# Mutating a nanobody against a COQ10 START domain protein

The target is the coenzyme Q-binding protein COQ10 START domain-containing protein from Polyporaceae.

Target sequence: MSSNAKSNLPPPSRAGVVIFYVTSDIDAPIEKVWVALTDFEKYPEWTIFVSDKAKNKLEDQMPTKGKYVYEETHMPPTMDDTVQRGSTVEEIIHFDDVTHRLAWRGVWPSWFLQDERWQVLSTTEDGRTLYESREVFGGIGAYLIKWFYHSKLMECFVTNAEALKSRCERQ

Starting nanobody, numbered sequentially along its chain: QVQLVESGGGLVQAGGSLRLSCAASGIIFSINTMAWYRQDPGKQRALVARIFINDYAKYDDSVKGRFTISRDNAKNTVHLQMNSLKPEDTAVYYCNAQGPFGLWQYWGQGTQVTVSS

Predicted complex (target, then binder):
Amino acid sequence: MSSNAKSNLPPPSRAGVVIFYVTSDIDAPIEKVWVALTDFEKYPEWTIFVSDKAKNKLEDQMPTKGKYVYEETHMPPTMDDTVQRGSTVEEIIHFDDVTHRLAWRGVWPSWFLQDERWQVLSTTEDGRTLYESREVFGGIGAYLIKWFYHSKLMECFVTNAEALKSRCERQ
Amino acid sequence: QVQLVESGGGLVQAGGSLRLSCAASGIIFSINTMAWYRQDPGKQRALVARIFINDYAKYDDSVKGRFTISRDNAKNTVHLQMNSLKPEDTAVYYCNAQGPFGLWQYWGQGTQVTVSS
């Protein structure tokens, strides 16, 4: 199986200080995976760094460009809701059902932290689904992430990618 | 050294109001998400209200319409205006500050709020 399959990720909008890239090869139809990825209200059912009491909500809105996502995550990942969650806000900058691309960016002051996350799907040659997650961090805060928090964030991205796979391959 | 100092708690009759304040020092206030949590005896701390760096506020359902969180970046303070207080609002209230994605968190020592019937 070739490792040279073309990525569905667009070029990054900026050169970053640190880039996180994770993939998952999911044995499920792309539309099933896309529904799981974009149904934010059901995230507590499947992602193991977000417990069933954590919410990733759009404020009564469909995911569309310019709307906000308010995430709650455990870092490191756990389903134990006695562990305090981190909360963050991101602005949706891209959502496309046809190309299966979802992206958002942080709202931090630009001098501190610039982040942009893309989550995209594509169909492999054997009919499986390739999930790709890329987050690019810039700004002086990105150096804190690079030097002190890289392992924690990588663990969260990997755990989320594997949770999506497990969710979609079940049944 | 990071310090979060809560004030404004006390005893109030049901239906009354209190305004909690939290003064922060030793952090870059404008990059921290600020929140108020409360803790009933024998229970875990539970979120009451959170105010993000873009000033969006999120509230627990039990306090929506009664409580208002606000922040003053110039004074490094966060406030919780508590109106129409009920006896079930009795708890120790804690100020919380956290960094991006929750990579760091800081807590105050708490202030007691007691609402009598």
């Amino acid at each position: 199986m070739s490792s040279n399959a073309k990525s569905n990720l667009p070029p990054p909008s900026r050169a970053g200080v640190v880039i996180f890239y994770v993939t998952s090869d999911i044995d499920a139809p792309i539309e099933k995976v896309w529904v799981a990825l974009t149904d934010f209200e059901k995230y507590p059912e499947w992602t193991i760094f977000v417990s069933d009491k954590a919410k990733n909500k759009l404020e009564d809105q469909m995911p569309t460009k310019g709307k906000y996502v308010y995430e709650e995550t455990h870092m490191p990942p756990t389903m134990d809701d006695t562990v305090q969650r981190g909360s963050t806000v991101e602005e949706i900058i891209h959502f496309d059902d046809v190309t299966h691309r979802l992206a958002w960016r942080g709202v931090w002051p630009s001098w501190f932290l610039q982040d942009e996350r893309w989550q995209v799907l594509s169909t492999t040659e054997d009919g499986r689904t390739l999930y790709e997650s890329r987050e690019v961090f810039g700004g002086i805060g990105a150096y804190l992430i690079k030097w002190f928090y890289h392992s924690k964030l990588m663990e969260c991205f990997v755990t989320n990618a594997e949770a999506l796979k497990s969710r979609c391959e079940r049944q | 050294q990071v310090q979060l100092v809560e004030s404004g708690g006390g005893l109030v009759q049901a239906g009354g109001s209190l305004r909690l304040s939290c003064a922060a020092s030793g952090i870059i206030f404008s990059i921290n998400t600020m929140a108020w949590y409360r803790q009933d005896p024998g229970k875990q701390r539970a979120l009451v209200a959170r105010i993000f760096i873009n000033d969006y506020a999120k509230y627990d359902d039990s306090v929506k319409g009664r409580f208002t969180i606000s922040r003053d970046n110039a004074k490094n303070t966060v406030h919780l205006q508590m109106n129409s207080l009920k006896p079930e609002d009795t708890a120790v209230y804690y100020c919380n500050a956290q960094g991006p994605f929750g990579l760091w968190q800081y807590w105050g020592q708490g202030t007691q709020v007691t609402v009598s019937s």

All structures and binding outcomes here are computed predictions, not measurements.

## 1. I31V and F101V

The binder's Ile31, in CDR1, touches target Pro109 and Phe112, while its Phe101, in CDR3, rests against target Thr88 and Phe137. When introduced into this binder, I31V and F101V are predicted to impair binding, so the starting design stays.

Val31 keeps both partners and adds target Trp111, but Val101 trades its two for Ile145. Valine may be too short to replace the ring, although the paired mutations cannot be judged separately.

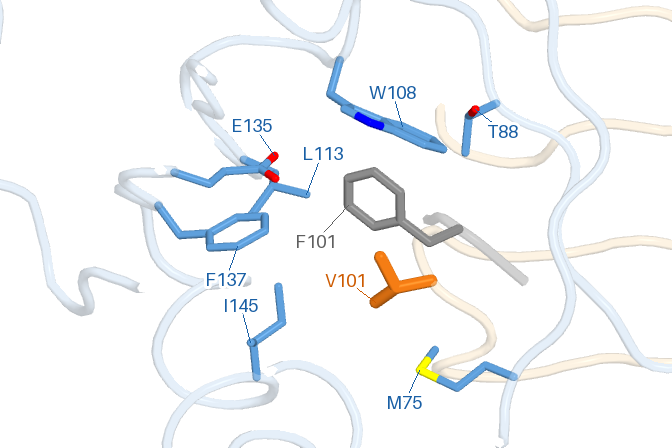
F101V near target Thr88, Phe137 and Ile145, with the old side chain gray, the new one orange and target residues blue. Only one of the repeated predictions is pictured each time, with dashes for its possible hydrogen bonds; only those that persist from model to model count as bonds in the text.

## 2. I28L, N54D and F101M

The binder's Ile28 (CDR1) touches target Trp111, Asn54 (CDR2) touches Val89, and Phe101 meets Thr88 and Phe137. Grafting I28L, N54D and F101M onto the best design so far loosens its predicted grip, and none is kept.

Leu28 holds the same contact, and Asp54 adds a hydrogen bond to target Tyr70. Met101 reaches target Thr88 and Leu153 but loses Phe137, suggesting that a flexible chain substitutes poorly for an aromatic ring.

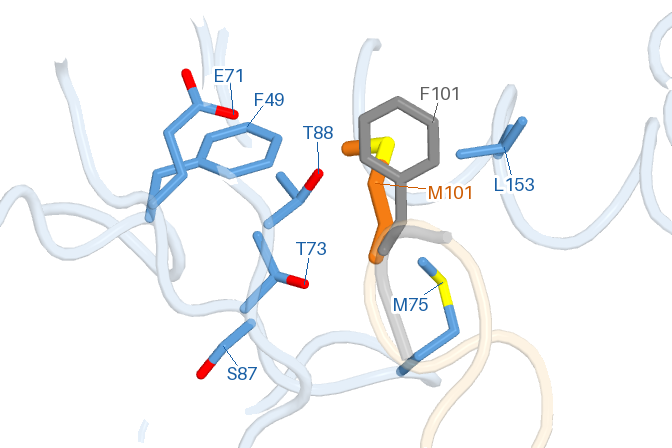
F101M with target Met75, Thr88 and Leu153.

## 3. R50K and L103T

The binder's Arg50 (CDR2) forms a salt bridge with target Glu72 and a hydrogen bond to Ser87. Its Leu103 (CDR3) lies against target Met75, Ile145 and Tyr149. Checked in silico, R50K with L103T looks like a wash and is not adopted.

Lys50 preserves the positive charge and both interactions. Thr103 retains only target Tyr149, but a new backbone hydrogen bond to it may offset the lost hydrophobic contact.

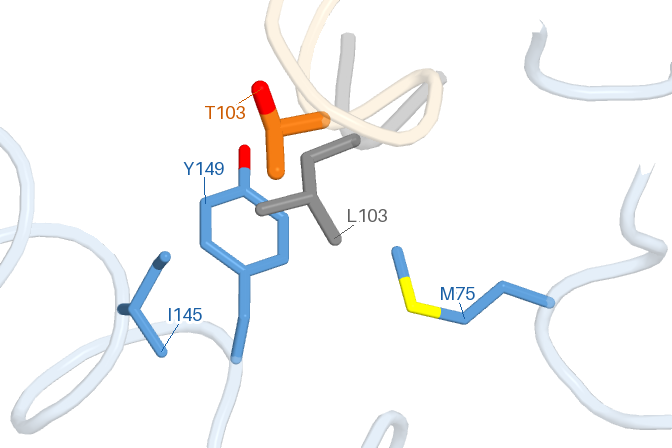
L103T with target Met75, Ile145 and Tyr149.

## 4. F52M and Q98L

The binder's Phe52 (CDR2) covers target strand residues Tyr70, Ser87, Thr88 and Val89, and its Gln98 (CDR3) hydrogen-bonds to the Ser87 backbone. Introducing F52M and Q98L impairs modelled binding, and both are dropped.

Met52 loses target Tyr70 and Thr88. Leu98 touches target Gly86, but its side chain cannot form a hydrogen bond. Either loss could explain the result.

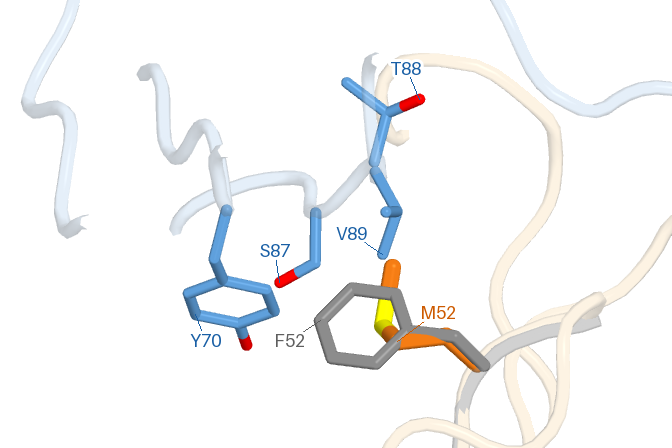
F52M with target Tyr70, Ser87, Thr88 and Val89.

## 5. F52Y and W104F

The binder's Phe52 sits on that same strand patch, while its Trp104 (CDR3) only grazes target Phe112 and Tyr149. Adding F52Y and W104F to the best design so far weakens its computed hold, so neither is retained.

Tyr52 keeps the old ring's partners, and Phe104 gains target Leu144. These contacts do not explain the decline.

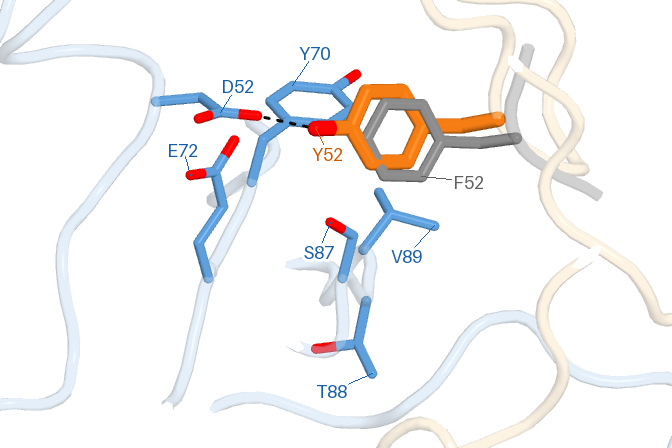
F52Y with target Tyr70, Glu72, Ser87 and Val89.

## 6. Y56T, Q98L and L103F

The binder's Tyr56 (CDR2) leans on target Tyr70, Gln98 bonds to the Ser87 backbone, and Leu103 touches Met75, Ile145 and Tyr149. In silico, Y56T, Q98L and L103F together look about neutral and are left out.

Thr56 and Leu98 hardly reach the target. Phe103 keeps leucine's partners and adds target Leu153 and a backbone hydrogen bond to Gln84, while binder Thr33 picks up a bond to the target's Ser87 backbone. Gains and losses plausibly cancel.

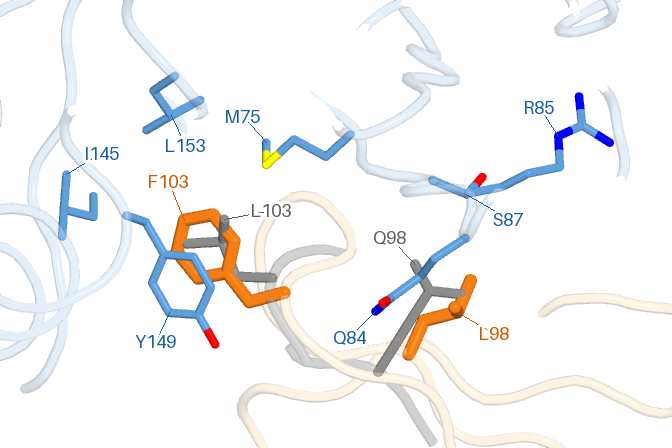
L103F and Q98L with target Met75, Gln84, Ser87, Tyr149 and Leu153.

## 7. F101N and L103F

The binder's Phe101 contacts target Thr88 and Phe137, and its Leu103 contacts Met75, Ile145 and Tyr149. When introduced together, F101N and L103F are expected to impair binding, and the pair is discarded.

Asn101 touches target Met75 and Thr88 but not Phe137. Phe103 keeps its predecessor's partners and was tolerated in variant 6, so suspicion falls on the small, polar asparagine.

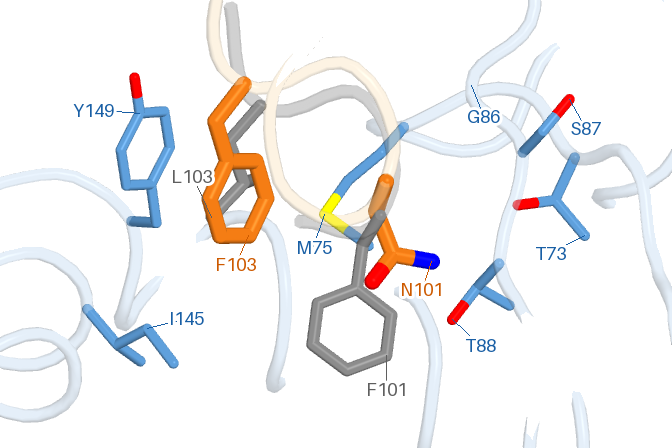
F101N and L103F with target Met75, Thr88, Ile145 and Tyr149.

## 8. I53F and Y56T

The binder's Ile53 (CDR2) nestles against target loop residues Val107 and Trp108, and its Tyr56 meets Tyr70. Grafting on I53F and Y56T loosens the predicted grip, so the starting design remains.

Phe53 shifts to target Trp108 and Pro109, and Thr56 makes no lasting contact. Binder Ile31 also loses target Pro109, and binder Arg50 loses its salt bridge. The larger ring may displace its neighbours, though shortening residue 56 could contribute.

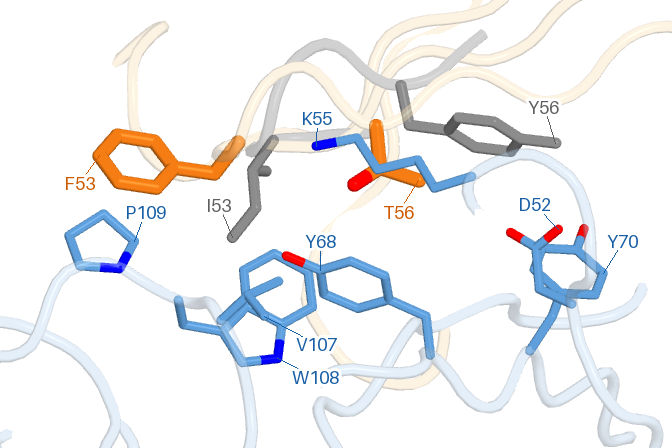
I53F and Y56T with target Tyr70, Val107, Trp108 and Pro109.

## 9. I31N and F101L

The binder's Ile31 touches target Pro109 and Phe112, and its Phe101 touches Thr88 and Phe137. Checked computationally, I31N with F101L looks like a large downgrade and is rejected.

Asn31 loses target Phe112, and Leu101 only brushes its surroundings. Weakening two hydrophobic contact sites at once may account for the size of the drop.

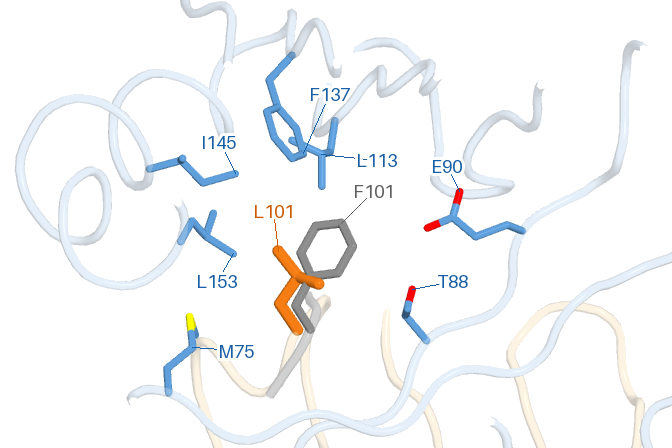
F101L with target Met75, Thr88, Phe137 and Ile145.

## 10. F52Y and I53T

The binder's Phe52 spans target Tyr70 and Ser87 through Val89, while its Ile53 meets Val107 and Trp108. When introduced into this binder, F52Y and I53T improve predicted binding, and this variant becomes the best design so far.

Tyr52 hydrogen-bonds to target Ser87. Thr53 bonds to the backbone of target Val107 while touching Trp108 and Pro109. A small hydroxyl-bearing side chain seems to suit this loop, satisfying a backbone group that isoleucine cannot, but neither mutation is tested alone.

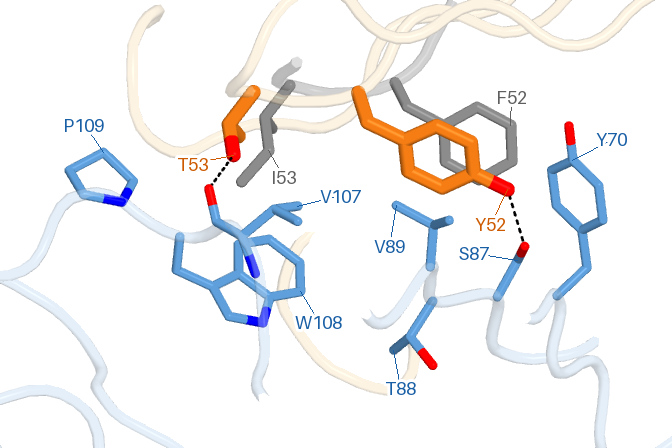
F52Y and I53T with target Tyr70, Ser87, Val107, Trp108 and Pro109.

## 11. A57S and F101N

The binder's Ala57 (CDR2) skims target Tyr70. In the updated complex, its Phe101 sits among target Met75, Thr88, Phe137, Ile145, Tyr149 and Leu153. Grafting A57S and F101N onto the best design so far greatly loosens its modelled grip, and both are dropped.

Ser57 stays peripheral, whereas Asn101 makes only glancing contacts. Leaving this largely hydrophobic pocket underfilled is the likely cause.

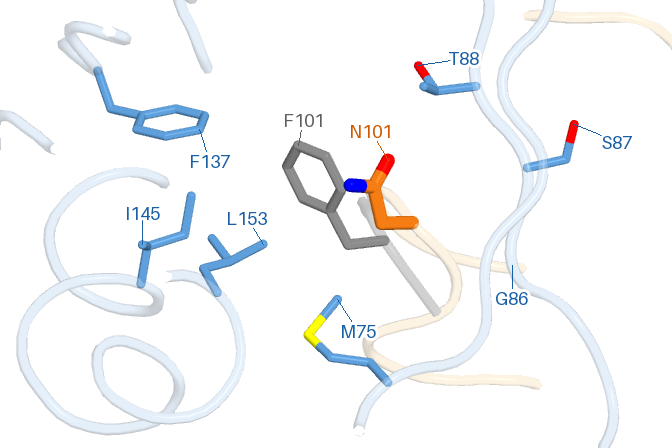
F101N with target Met75, Thr88, Phe137, Ile145 and Leu153.

## 12. Y52F and F101Y

The binder's Tyr52 lies on the target strands and bonds to Ser87, while its Phe101 fills the pocket just described. In silico, Y52F with F101Y looks like an upgrade, and both are carried forward.

Phe52 gives up the hydrogen bond but still covers the strands. Tyr101 keeps the pocket contacts except target Thr88 and adds a backbone hydrogen bond to Tyr149. Tyrosine may seat the ring more favorably, though the reversion at 52 could also matter.

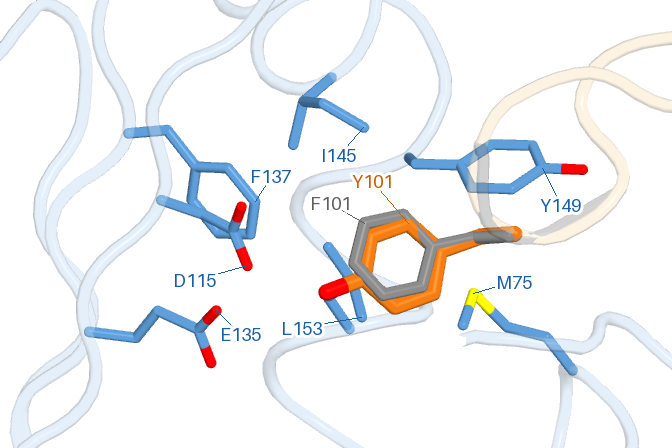
F101Y with target Met75, Asp115, Glu135, Phe137 and Tyr149.

## 13. Y56I and Q98E

The binder's Tyr56 now hydrogen-bonds to target Glu59 and touches Tyr68 and Val89, while its Gln98 bonds to the Ser87 backbone. Introducing Y56I and Q98E has essentially no effect on predicted binding, and the pair is not kept.

Ile56 retains only target Tyr68, Glu98 preserves the backbone bond, and binder Tyr101 gains target Thr73. The bond to Glu59 appears dispensable, or its loss is compensated.

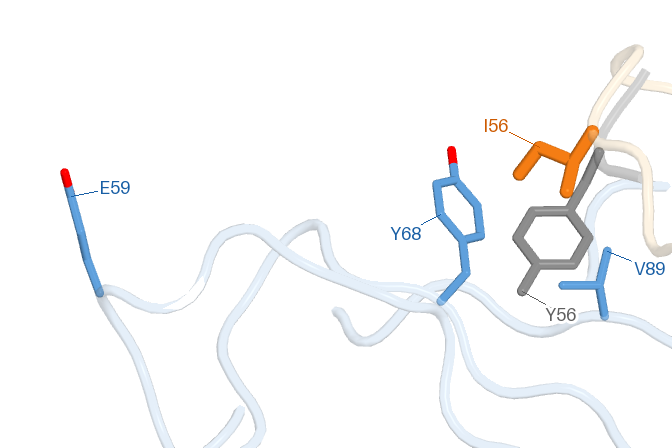
Y56I with target Glu59, Tyr68 and Val89.

## 14. S30E, Y56I and K58N

The binder's Ser30 (CDR1) grazes target Pro109 and Trp111, Tyr56 meets Glu59, Tyr68 and Val89, and Lys58 (CDR2) rests on Tyr70. Grafting on S30E, Y56I and K58N leaves the computed grip about unchanged, so the best design so far stands.

Glu30 remains marginal, Ile56 touches target Tyr68 and Tyr70, and Asn58 keeps Tyr70. That last contact apparently needs no positive charge.

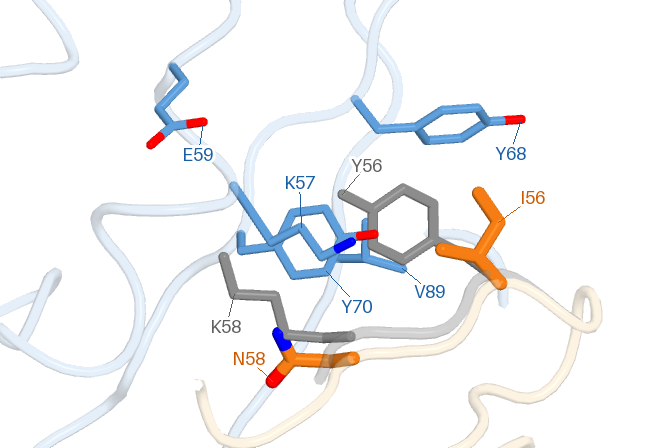
Y56I and K58N with target Glu59, Tyr68, Tyr70 and Val89.

## 15. S30E and Q98E

The binder's Ser30 lies at the fringe of target Pro109 and Trp111, and its Gln98 bonds to the Ser87 backbone. Checked in silico, S30E with Q98E looks like a wash and is set aside.

Both glutamates reproduce the old contacts, which probably explains why so little changes.

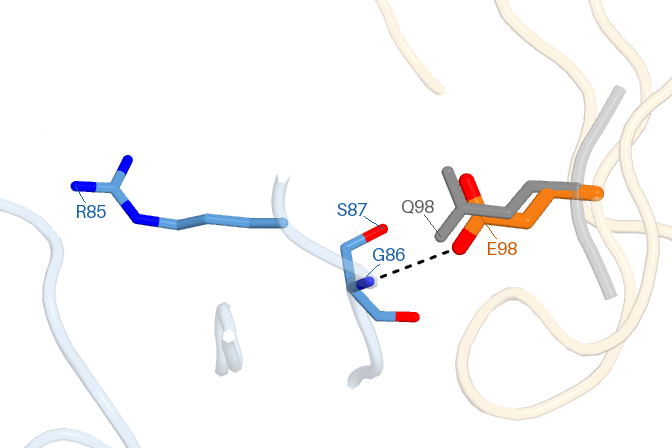
Q98E with target Arg85, Gly86 and Ser87.

## 16. T33V, Y56M and Q98E

The binder's Thr33 (CDR1) scarcely reaches target Trp108, Tyr56 meets Glu59, Tyr68 and Val89, and Gln98 bonds to the Ser87 backbone. When introduced into this binder, T33V, Y56M and Q98E improve predicted binding, and all are kept.

Val33 now presses against target Trp108, Met56 holds Tyr68 and Val89, and Glu98 maintains its bond. Binder Gly102 gains a backbone hydrogen bond to target Gln84. Since the earlier variants containing Q98E were neutral, the nonpolar replacements at 33 and 56 are the likelier contributors.

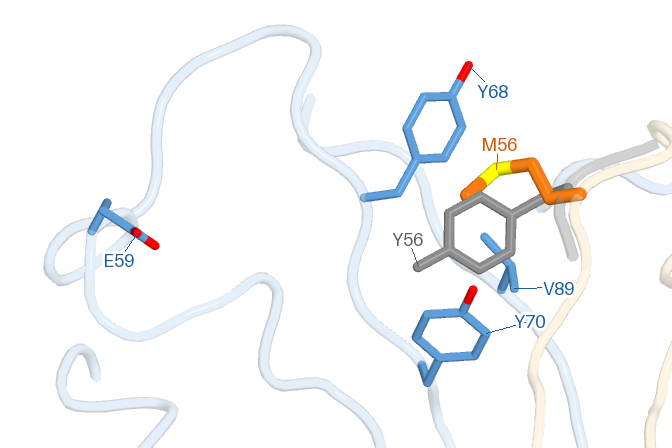
Y56M with target Glu59, Tyr68, Tyr70 and Val89.

## The final design

Variant 16 is the overall best, carrying T33V, I53T, Y56M, Q98E and F101Y. It is predicted to bind far better than the starting design, and its interface is modelled with confidence.

Final sequence: QVQLVESGGGLVQAGGSLRLSCAASGIIFSINVMAWYRQDPGKQRALVARIFTNDMAKYDDSVKGRFTISRDNAKNTVHLQMNSLKPEDTAVYYCNAEGPYGLWQYWGQGTQVTVSS

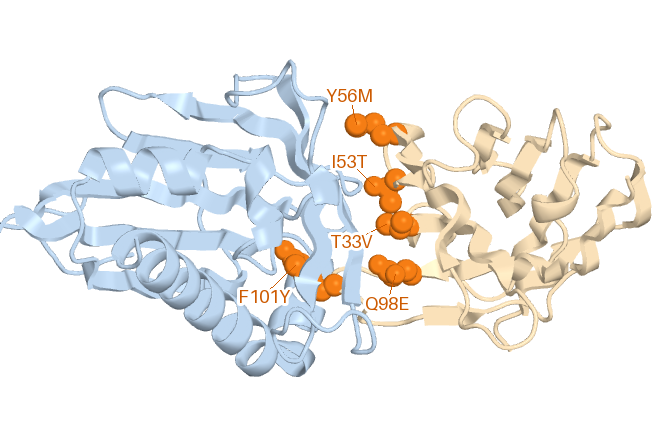
The final complex, with the target pale blue, the binder pale orange and side chains that differ from the start as orange spheres.

## What this target wants from a binder

The predictions most clearly favor an aromatic ring at binder position 101, with tyrosine in the best design, filling the pocket lined by target Met75, Phe137, Ile145, Tyr149 and Leu153. They also favor a ring at 52 across the target strands, and glutamine or glutamate at 98 to bond with the target's Ser87 backbone.

Along the target loop from Val107 to Leu113, the favored binder offers nonpolar Ile28, Ile31, Val33 and Pro100, plus a small hydrogen-bonding threonine at 53. Binder positions 30, 56, 58 and 103 appear more tolerant.

The predictions argue against smaller, nonaromatic residues at 101, even hydrophobic ones. More tentatively, since mutations always came in combination, they disfavor methionine at 52, a bulky ring at 53 and asparagine at 31.